# Fitting a minibinder to a DUF4258 domain

A leucine sits on a loop of this target, a bacterial DUF4258 domain-containing protein, between another leucine and a glutamate. An 89-residue minibinder starts out lying against it. A script makes one swap at a time, always on the running best. Every structure and every change in binding here is a computer prediction, with nothing measured.

Target: MREVPNQIISLVKDHQVLFSAKARHQLDTGIFDSDDLIHSVLYGQVVKKERDEERAFHYKYTIIGPARSGITIYSCGKIVNLLEKAYFIITFHETR

Starting binder: QQQQQQQQQEEQQQRQQQQQGDDPNYRFLRRFKAYFENAAADGSLSKAARRKIAQQILQALDAFNEIVDAEQDYEILKLREAVLEWADQ

Backbone model:
Amino acid sequence: MREVPNQIISLVKDHQVLFSAKARHQLDTGIFDSDDLIHSVLYGQVVKKERDEERAFHYKYTIIGPARSGITIYSCGKIVNLLEKAYFIITFHETR
Amino acid sequence: QQQQQQQQQEEQQQRQQQQQGDDPNYRFLRRFKAYFENAAADGSLSKAARRKIAQQILQALDAFNEIVDAEQDYEILKLREAVLEWADQ
């Protein structure tokens, strides 16, 4: 496992985070809020880094880390550029 | 009851304004609007500069819509239309 890249940490600390429609729905109906996902990235580890097939030199990151409660969250995200950069969380779920 | 509803509406508006600063998806929409408004207020921009800026905003809006599943927000559609009209001036 590797450390979360500093660029992702900085984006998440600055609240430069976006959520997919699926992730937003899960936050609205589940036991985690957006701060739990942010916490899991800040204190998590990268378990997979894969090239984004749609964009050269871009990567998707699979990160495992704790929610504020300590429950382990598995998330997938990528850095996007929307006039400025943000970390886009595509999917997440708790790990058992 | 009516005073309580008005106070609740005012509190909701104040929370909405503060929440707009904290809402990740809305924060980016507000930044797109500010970026456009600043460019549109700059009377010294050439036609080519306006077209370049408009393309950047439109690309960002398209990417935003794909990321958040095109919320079909009327404000997004209005901003897109305003950017296109401005670029054609």
């Amino acid at each position: 496992m590797r450390e979360v890249p500093n660029q992702i940490i900085s984006l998440v600390k600055d609240h430069q985070v976006l959520f997919s429609a699926k992730a937003r729905h899960q936050l609205d109906t589940g036991i985690f809020d957006s701060d739990d996902l942010i916490h899991s990235v800040l204190y998590g580890q990268v378990v997979k880094k894969e090239r984004d097939e749609e964009r050269a030199f871009h990567y998707k990151y699979t990160i495992i880390g704790p929610a504020r409660s300590g429950i382990t969250i598995y998330s997938c995200g990528k850095i996007v550029n929307l006039l400025e950069k943000a970390y886009f969380i595509i999917t997440f779920h708790e790990t058992r | 009851q009516q005073q309580q509803q008005q106070q609740q509406q005012e509190e909701q508006q104040q929370r909405q304004q503060q929440q707009q600063g904290d809402d990740p998806n809305y924060r980016f929409l507000r930044r797109f609007k500010a970026y456009f408004e600043n460019a549109a207020a700059d009377g010294s921009l050439s036609k080519a500069a306006r077209r370049k800026i408009a393309q950047q905003i439109l690309q960002a809006l398209d990417a935003f819509n794909e990321i958040v599943d095109a919320e079909q927000d009327y404000e997004i559609l209005k901003l897109r239309e305003a950017v296109l009209e401005w670029a054609d001036q």

That leucine is the target's L83. The binder's helices 2 and 3 meet its loop and the nearby strands.

## P24V

Q: The binder's P24, in helix 2, rests on the target's F19. What does valine do there?

A: Computed binding stays about level, so proline remains. Valine also touches F19, suggesting either small nonpolar side chain serves. Elsewhere, the binder's R31 loses its salt bridge to the target's E84.

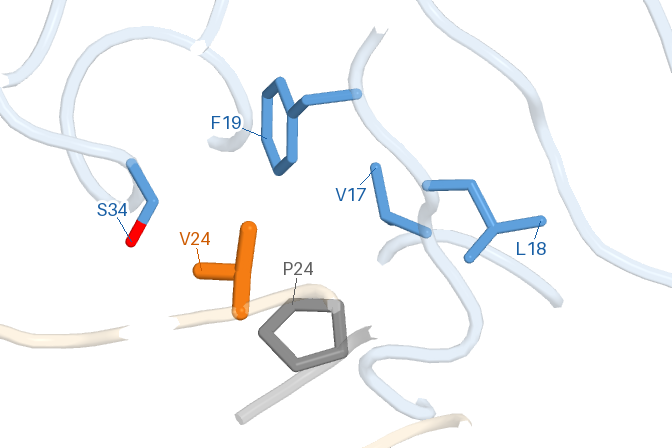
P24V near the target's F19 and S34, with the old side chain gray, the new one orange and target residues blue. Throughout, dashed lines are the polar contacts of just the one model drawn; only those that persist from model to model count as bonds in the text.

## F32M

Q: The binder's F32, in helix 2, lies against the target's L82 and L83. How does methionine compare?

A: Computed binding goes up, making this design the running best. M32 touches only L83, and the binder's R31 stops packing against the target's E84. A flexible chain may fit better than a ring, but the contacts don't explain the gain.

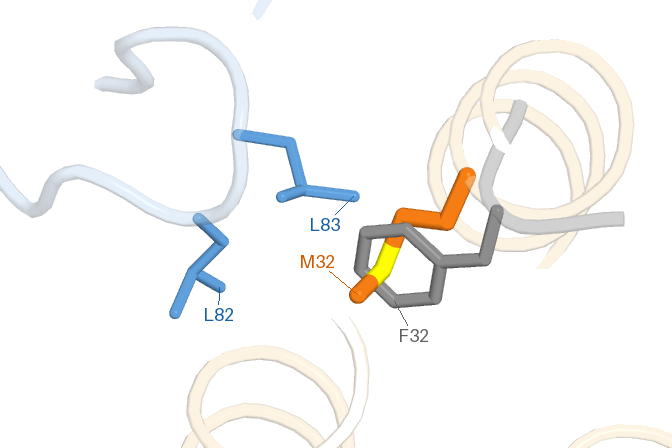
F32M beside the target's L82 and L83.

## D69P

Q: D69, on a binder loop, grazes the target's A21. What happens with proline?

A: Computed binding goes down sharply, and the swap is dropped. The model finds no reliable placement for the binder. Proline restricts the backbone and removes its amide hydrogen, which this loop may not tolerate.

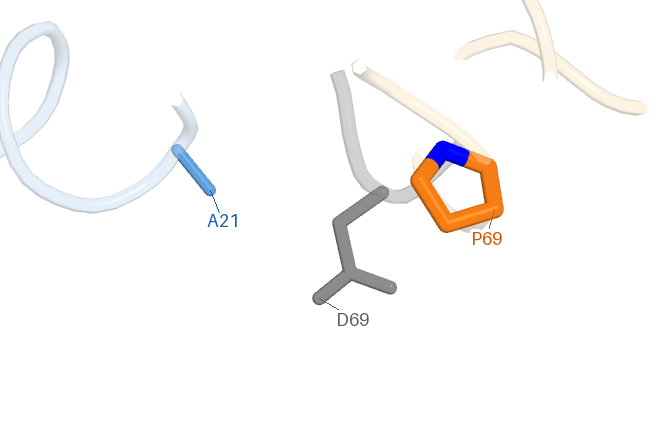
D69P near the target's A21.

## Q56A

Q: The binder's Q56, in helix 3, just brushes the target's L83. What if it shrinks to alanine?

A: Down goes computed binding, so glutamine stays. The predicted arrangement becomes uncertain, and so slight a contact offers little explanation.

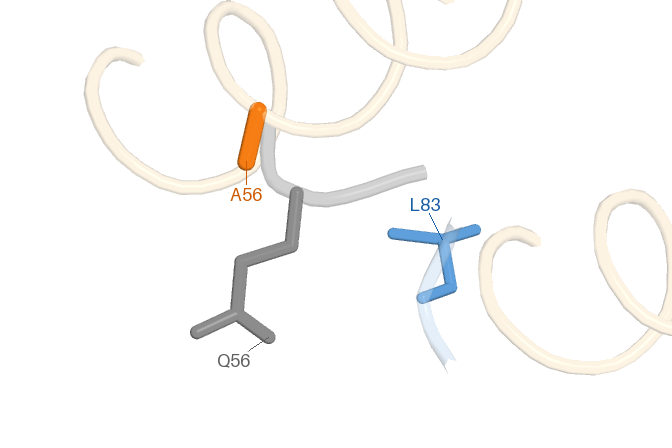
Q56A near the target's L83.

## E37Q

Q: The binder's E37, in helix 2, makes no lasting target contact. Does removing its charge matter?

A: Computed binding hardly moves, and the running best stands. Glutamine also stays clear of the target, which probably explains the indifference.

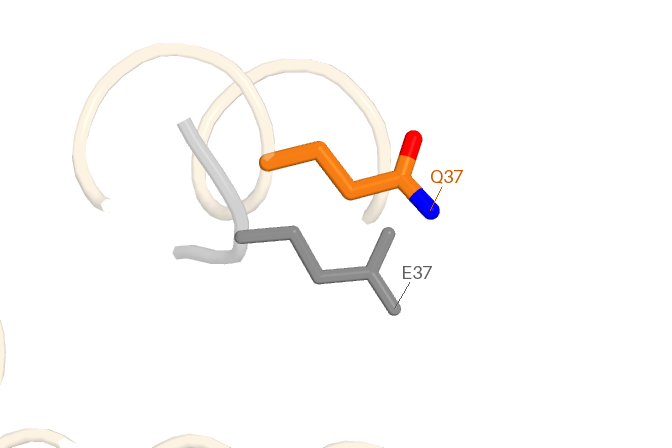
E37Q, with no target residue close enough to draw.

## D23Y

Q: D23, on a binder loop, forms a salt bridge with the target's R24. How does tyrosine fare?

A: Computed binding goes down, and aspartate is retained. No dependable pose emerges. Losing the negative charge opposite an arginine is a plausible cause.

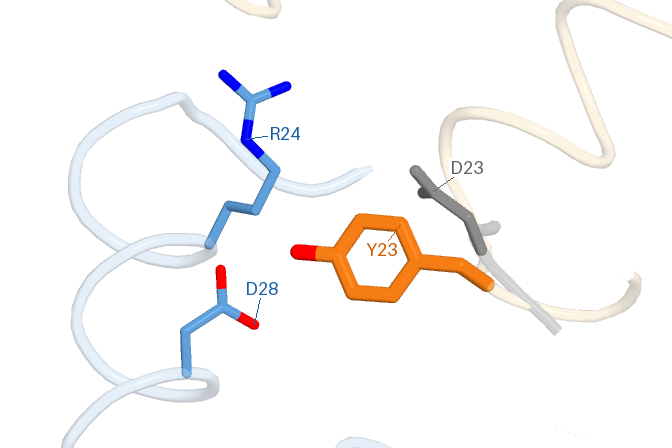
D23Y near the target's R24 and D28.

## I67L

Q: The binder's I67, in helix 3, touches the target's F88. What comes of its isomer, leucine?

A: This design becomes the running best, as computed binding goes up. L67 reaches the target's V80 and L82 as well as F88. Branching farther from the backbone seems to fit this hydrophobic patch better.

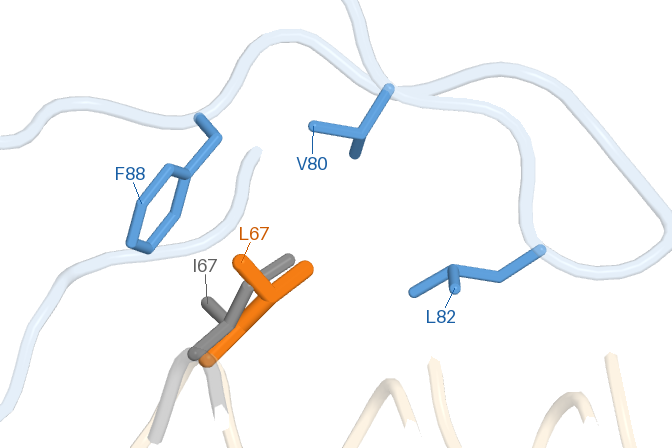
I67L with the target's V80, L82 and F88.

## F28W

Q: The binder's F28, in helix 2, nestles among the target's L18, L82, E84 and A86. What does tryptophan change?

A: Computed binding goes down, so phenylalanine stays. W28 adds a hydrogen bond to L82's backbone but loses A86, and the binder's R31 stops packing against the target's Q16. The larger ring probably fits this space less closely.

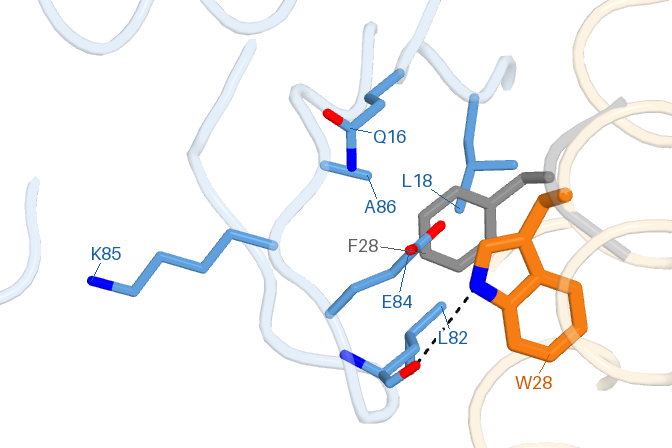
F28W among the target's Q16, L18, L82, E84 and A86.

## N25L

Q: The binder's N25, in helix 2, touches the target's L18 and hydrogen-bonds to its F19 backbone. What about leucine?

A: Computed binding goes down steeply, and the swap is discarded. The model cannot settle on a pose. Leucine's side chain makes no hydrogen bonds, so it probably leaves that backbone group without a partner.

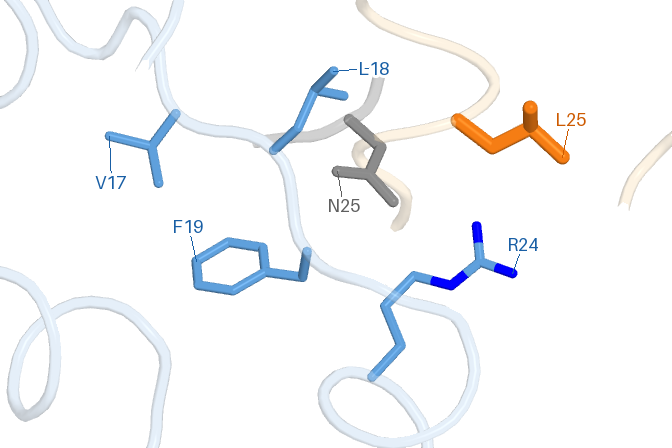
N25L beside the target's L18 and F19.

## F36I

Q: The binder's F36, in helix 2, has no steady hold on the target. Does isoleucine make a difference?

A: Computed binding goes up, and I36 joins the running best. It only skims the target's L83, but the binder's F28 now reaches the target's K85, and M32 picks up L82. The smaller side chain may let helix 2 settle closer.

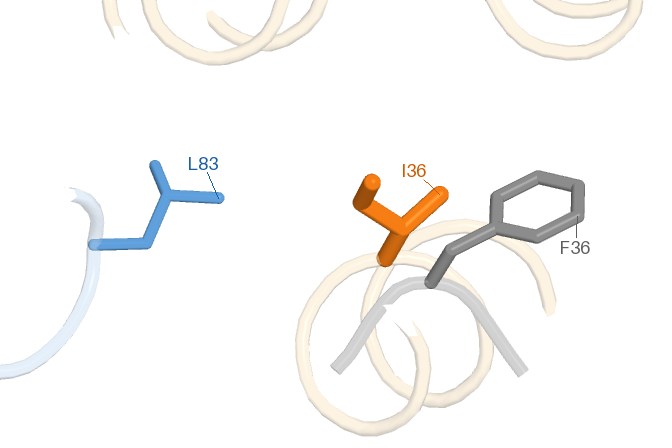
F36I near the target's L83.

## A34R

Q: The binder's A34, in helix 2, sits clear of the target. What does a long, charged arginine do?

A: Computed binding is essentially unchanged, so alanine remains. R34 finds no steady partner on the target either, and presumably faces solvent.

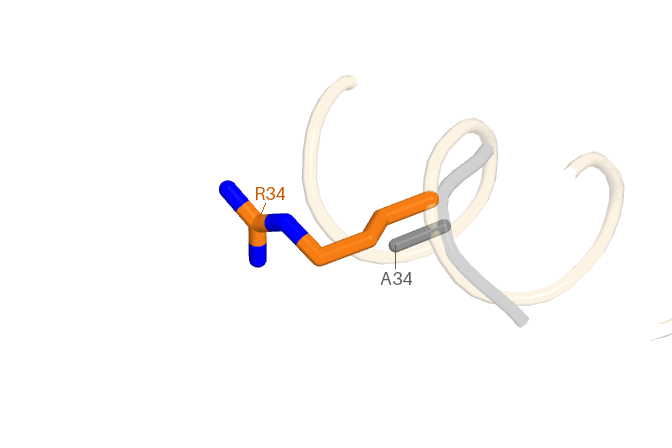
A34R, with no target residue within drawing range.

## P24D

Q: The binder's P24 now touches the target's F19 and S34. How does aspartate do?

A: Computed binding goes down, and proline keeps its place. D24 still meets F19 and hydrogen-bonds to S34, while the binder's V68 gains a backbone hydrogen bond to the target's R24. Since valine was tolerated, the likely cost is a charge against F19's ring.

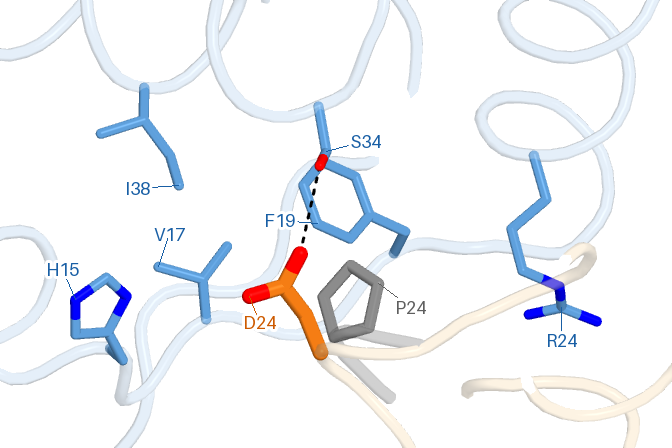
P24D near the target's F19, R24 and S34.

## D23Q

Q: In the running best, the binder's D23 only grazes the target's R24. What happens with glutamine?

A: Computed binding goes down, leaving aspartate in place. Q23 has no lasting target contact. Like tyrosine, it removes a negative charge, which may attract R24 even without a close salt bridge.

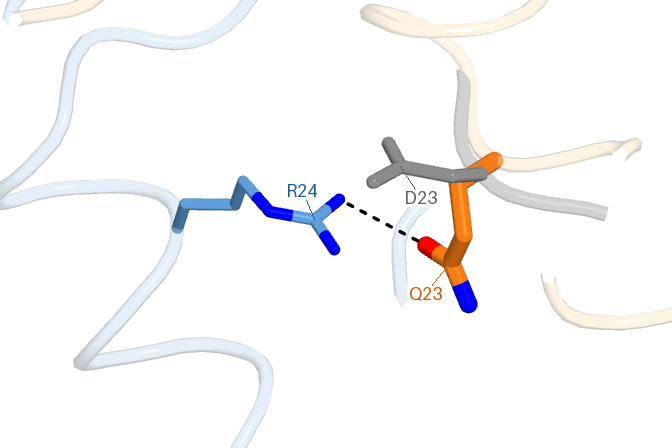
D23Q near the target's R24.

## D88N

Q: The binder's D88, in helix 4, lies off the interface. What does neutral asparagine do?

A: Computed binding holds steady, and the swap is not adopted. N88 also misses the target, so the charge here probably matters little.

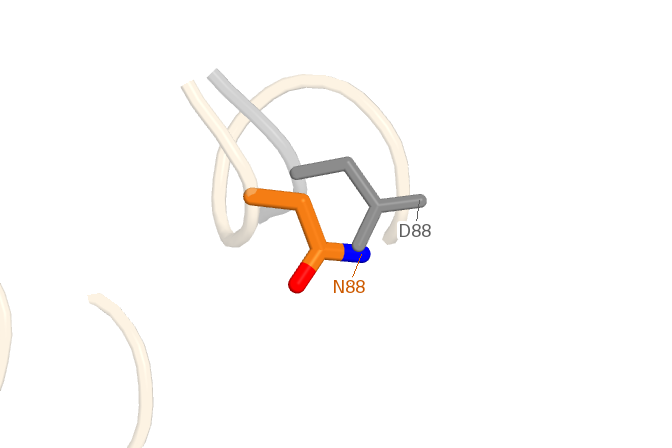
D88N, with no target residue near enough to show.

## Q13L

Q: The binder's Q13, in helix 1, has no regular target partner. How does hydrophobic leucine compare?

A: Computed binding comes out much the same, and glutamine stays. Leucine apparently has no target surface to lean on.

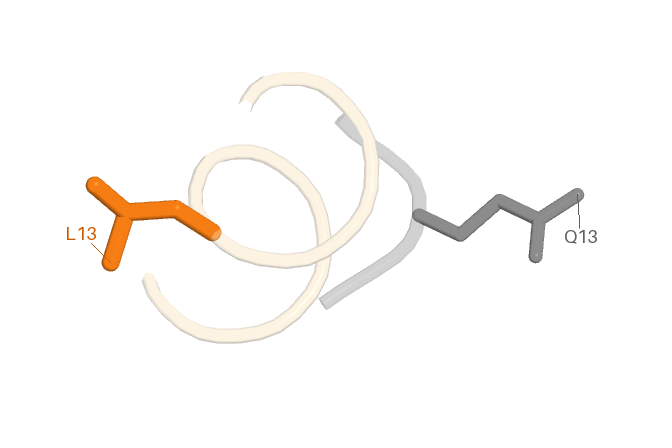
Q13L, with the old binder laid onto the new pose and no target residue close enough to draw.

## Y35K

Q: The binder's Y35, in helix 2, leans on the target's L83. What does lysine bring?

A: There is little change in computed binding, so tyrosine stays. K35 touches both L83 and the target's E84. Its carbon chain may stand in for the ring.

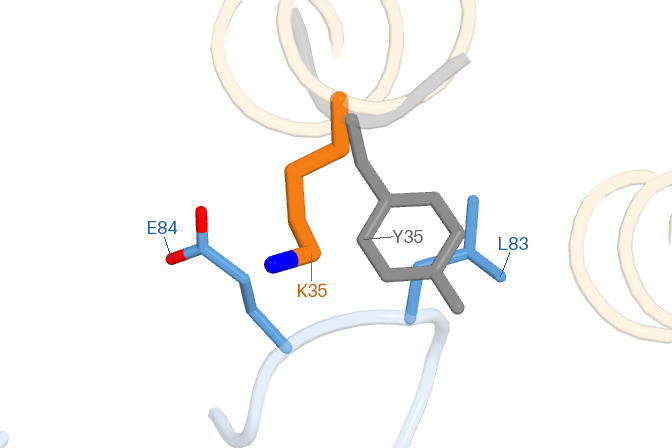
Y35K beside the target's L83 and E84.

## F28N

Q: The binder's F28 now contacts the target's Q16, L18, L82, E84, K85 and A86. What happens with asparagine?

A: Computed binding goes down by a wide margin, and phenylalanine is kept. N28 touches only L18. The binder's R31 loses its salt bridge to E84, and M32 loses L82. Asparagine looks too small and polar, just as tryptophan looked too large.

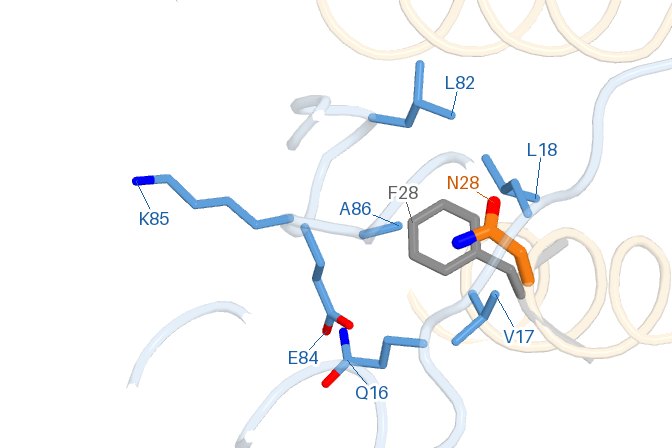
F28N among the target's Q16, L18, L82, E84 and A86.

## The resulting binder

The overall best carries F32M/F36I/I67L. Its computed binding is far above the starting binder's, and its interface is predicted with confidence.

Final binder: QQQQQQQQQEEQQQRQQQQQGDDPNYRFLRRMKAYIENAAADGSLSKAARRKIAQQILQALDAFNELVDAEQDYEILKLREAVLEWADQ

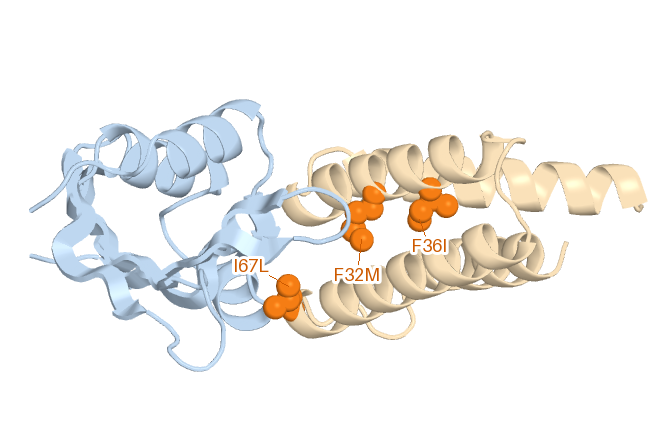
The final complex, with the target pale blue, the binder pale orange and the side chains that differ from the start as orange spheres.

## What this target wants

The predictions favor close nonpolar packing over the target's L18, V80, L82, L83 and F88. The binder's F28 is central, and phenylalanine beats both alternatives tried. Methionine at binder position 32, isoleucine at 36 and leucine at 67 suit this surface. The binder's I57, A60 and F64 complete the packing, though none was varied, and position 35 accepts tyrosine or lysine.

Around the edge, the predictions favor asparagine at binder position 25 for the target's F19 backbone, aspartate at 23 near its R24, and proline or valine at 24. The binder's R27 and R31, also unvaried, hydrogen-bond to the target's H15 and Q16 respectively, and R31 pairs with E84.

On the binder, the predictions argue against aspartate at 24, alanine at 56 and proline at 69. Above all, they favor keeping the ring at 28 and the hydrogen bond at 25.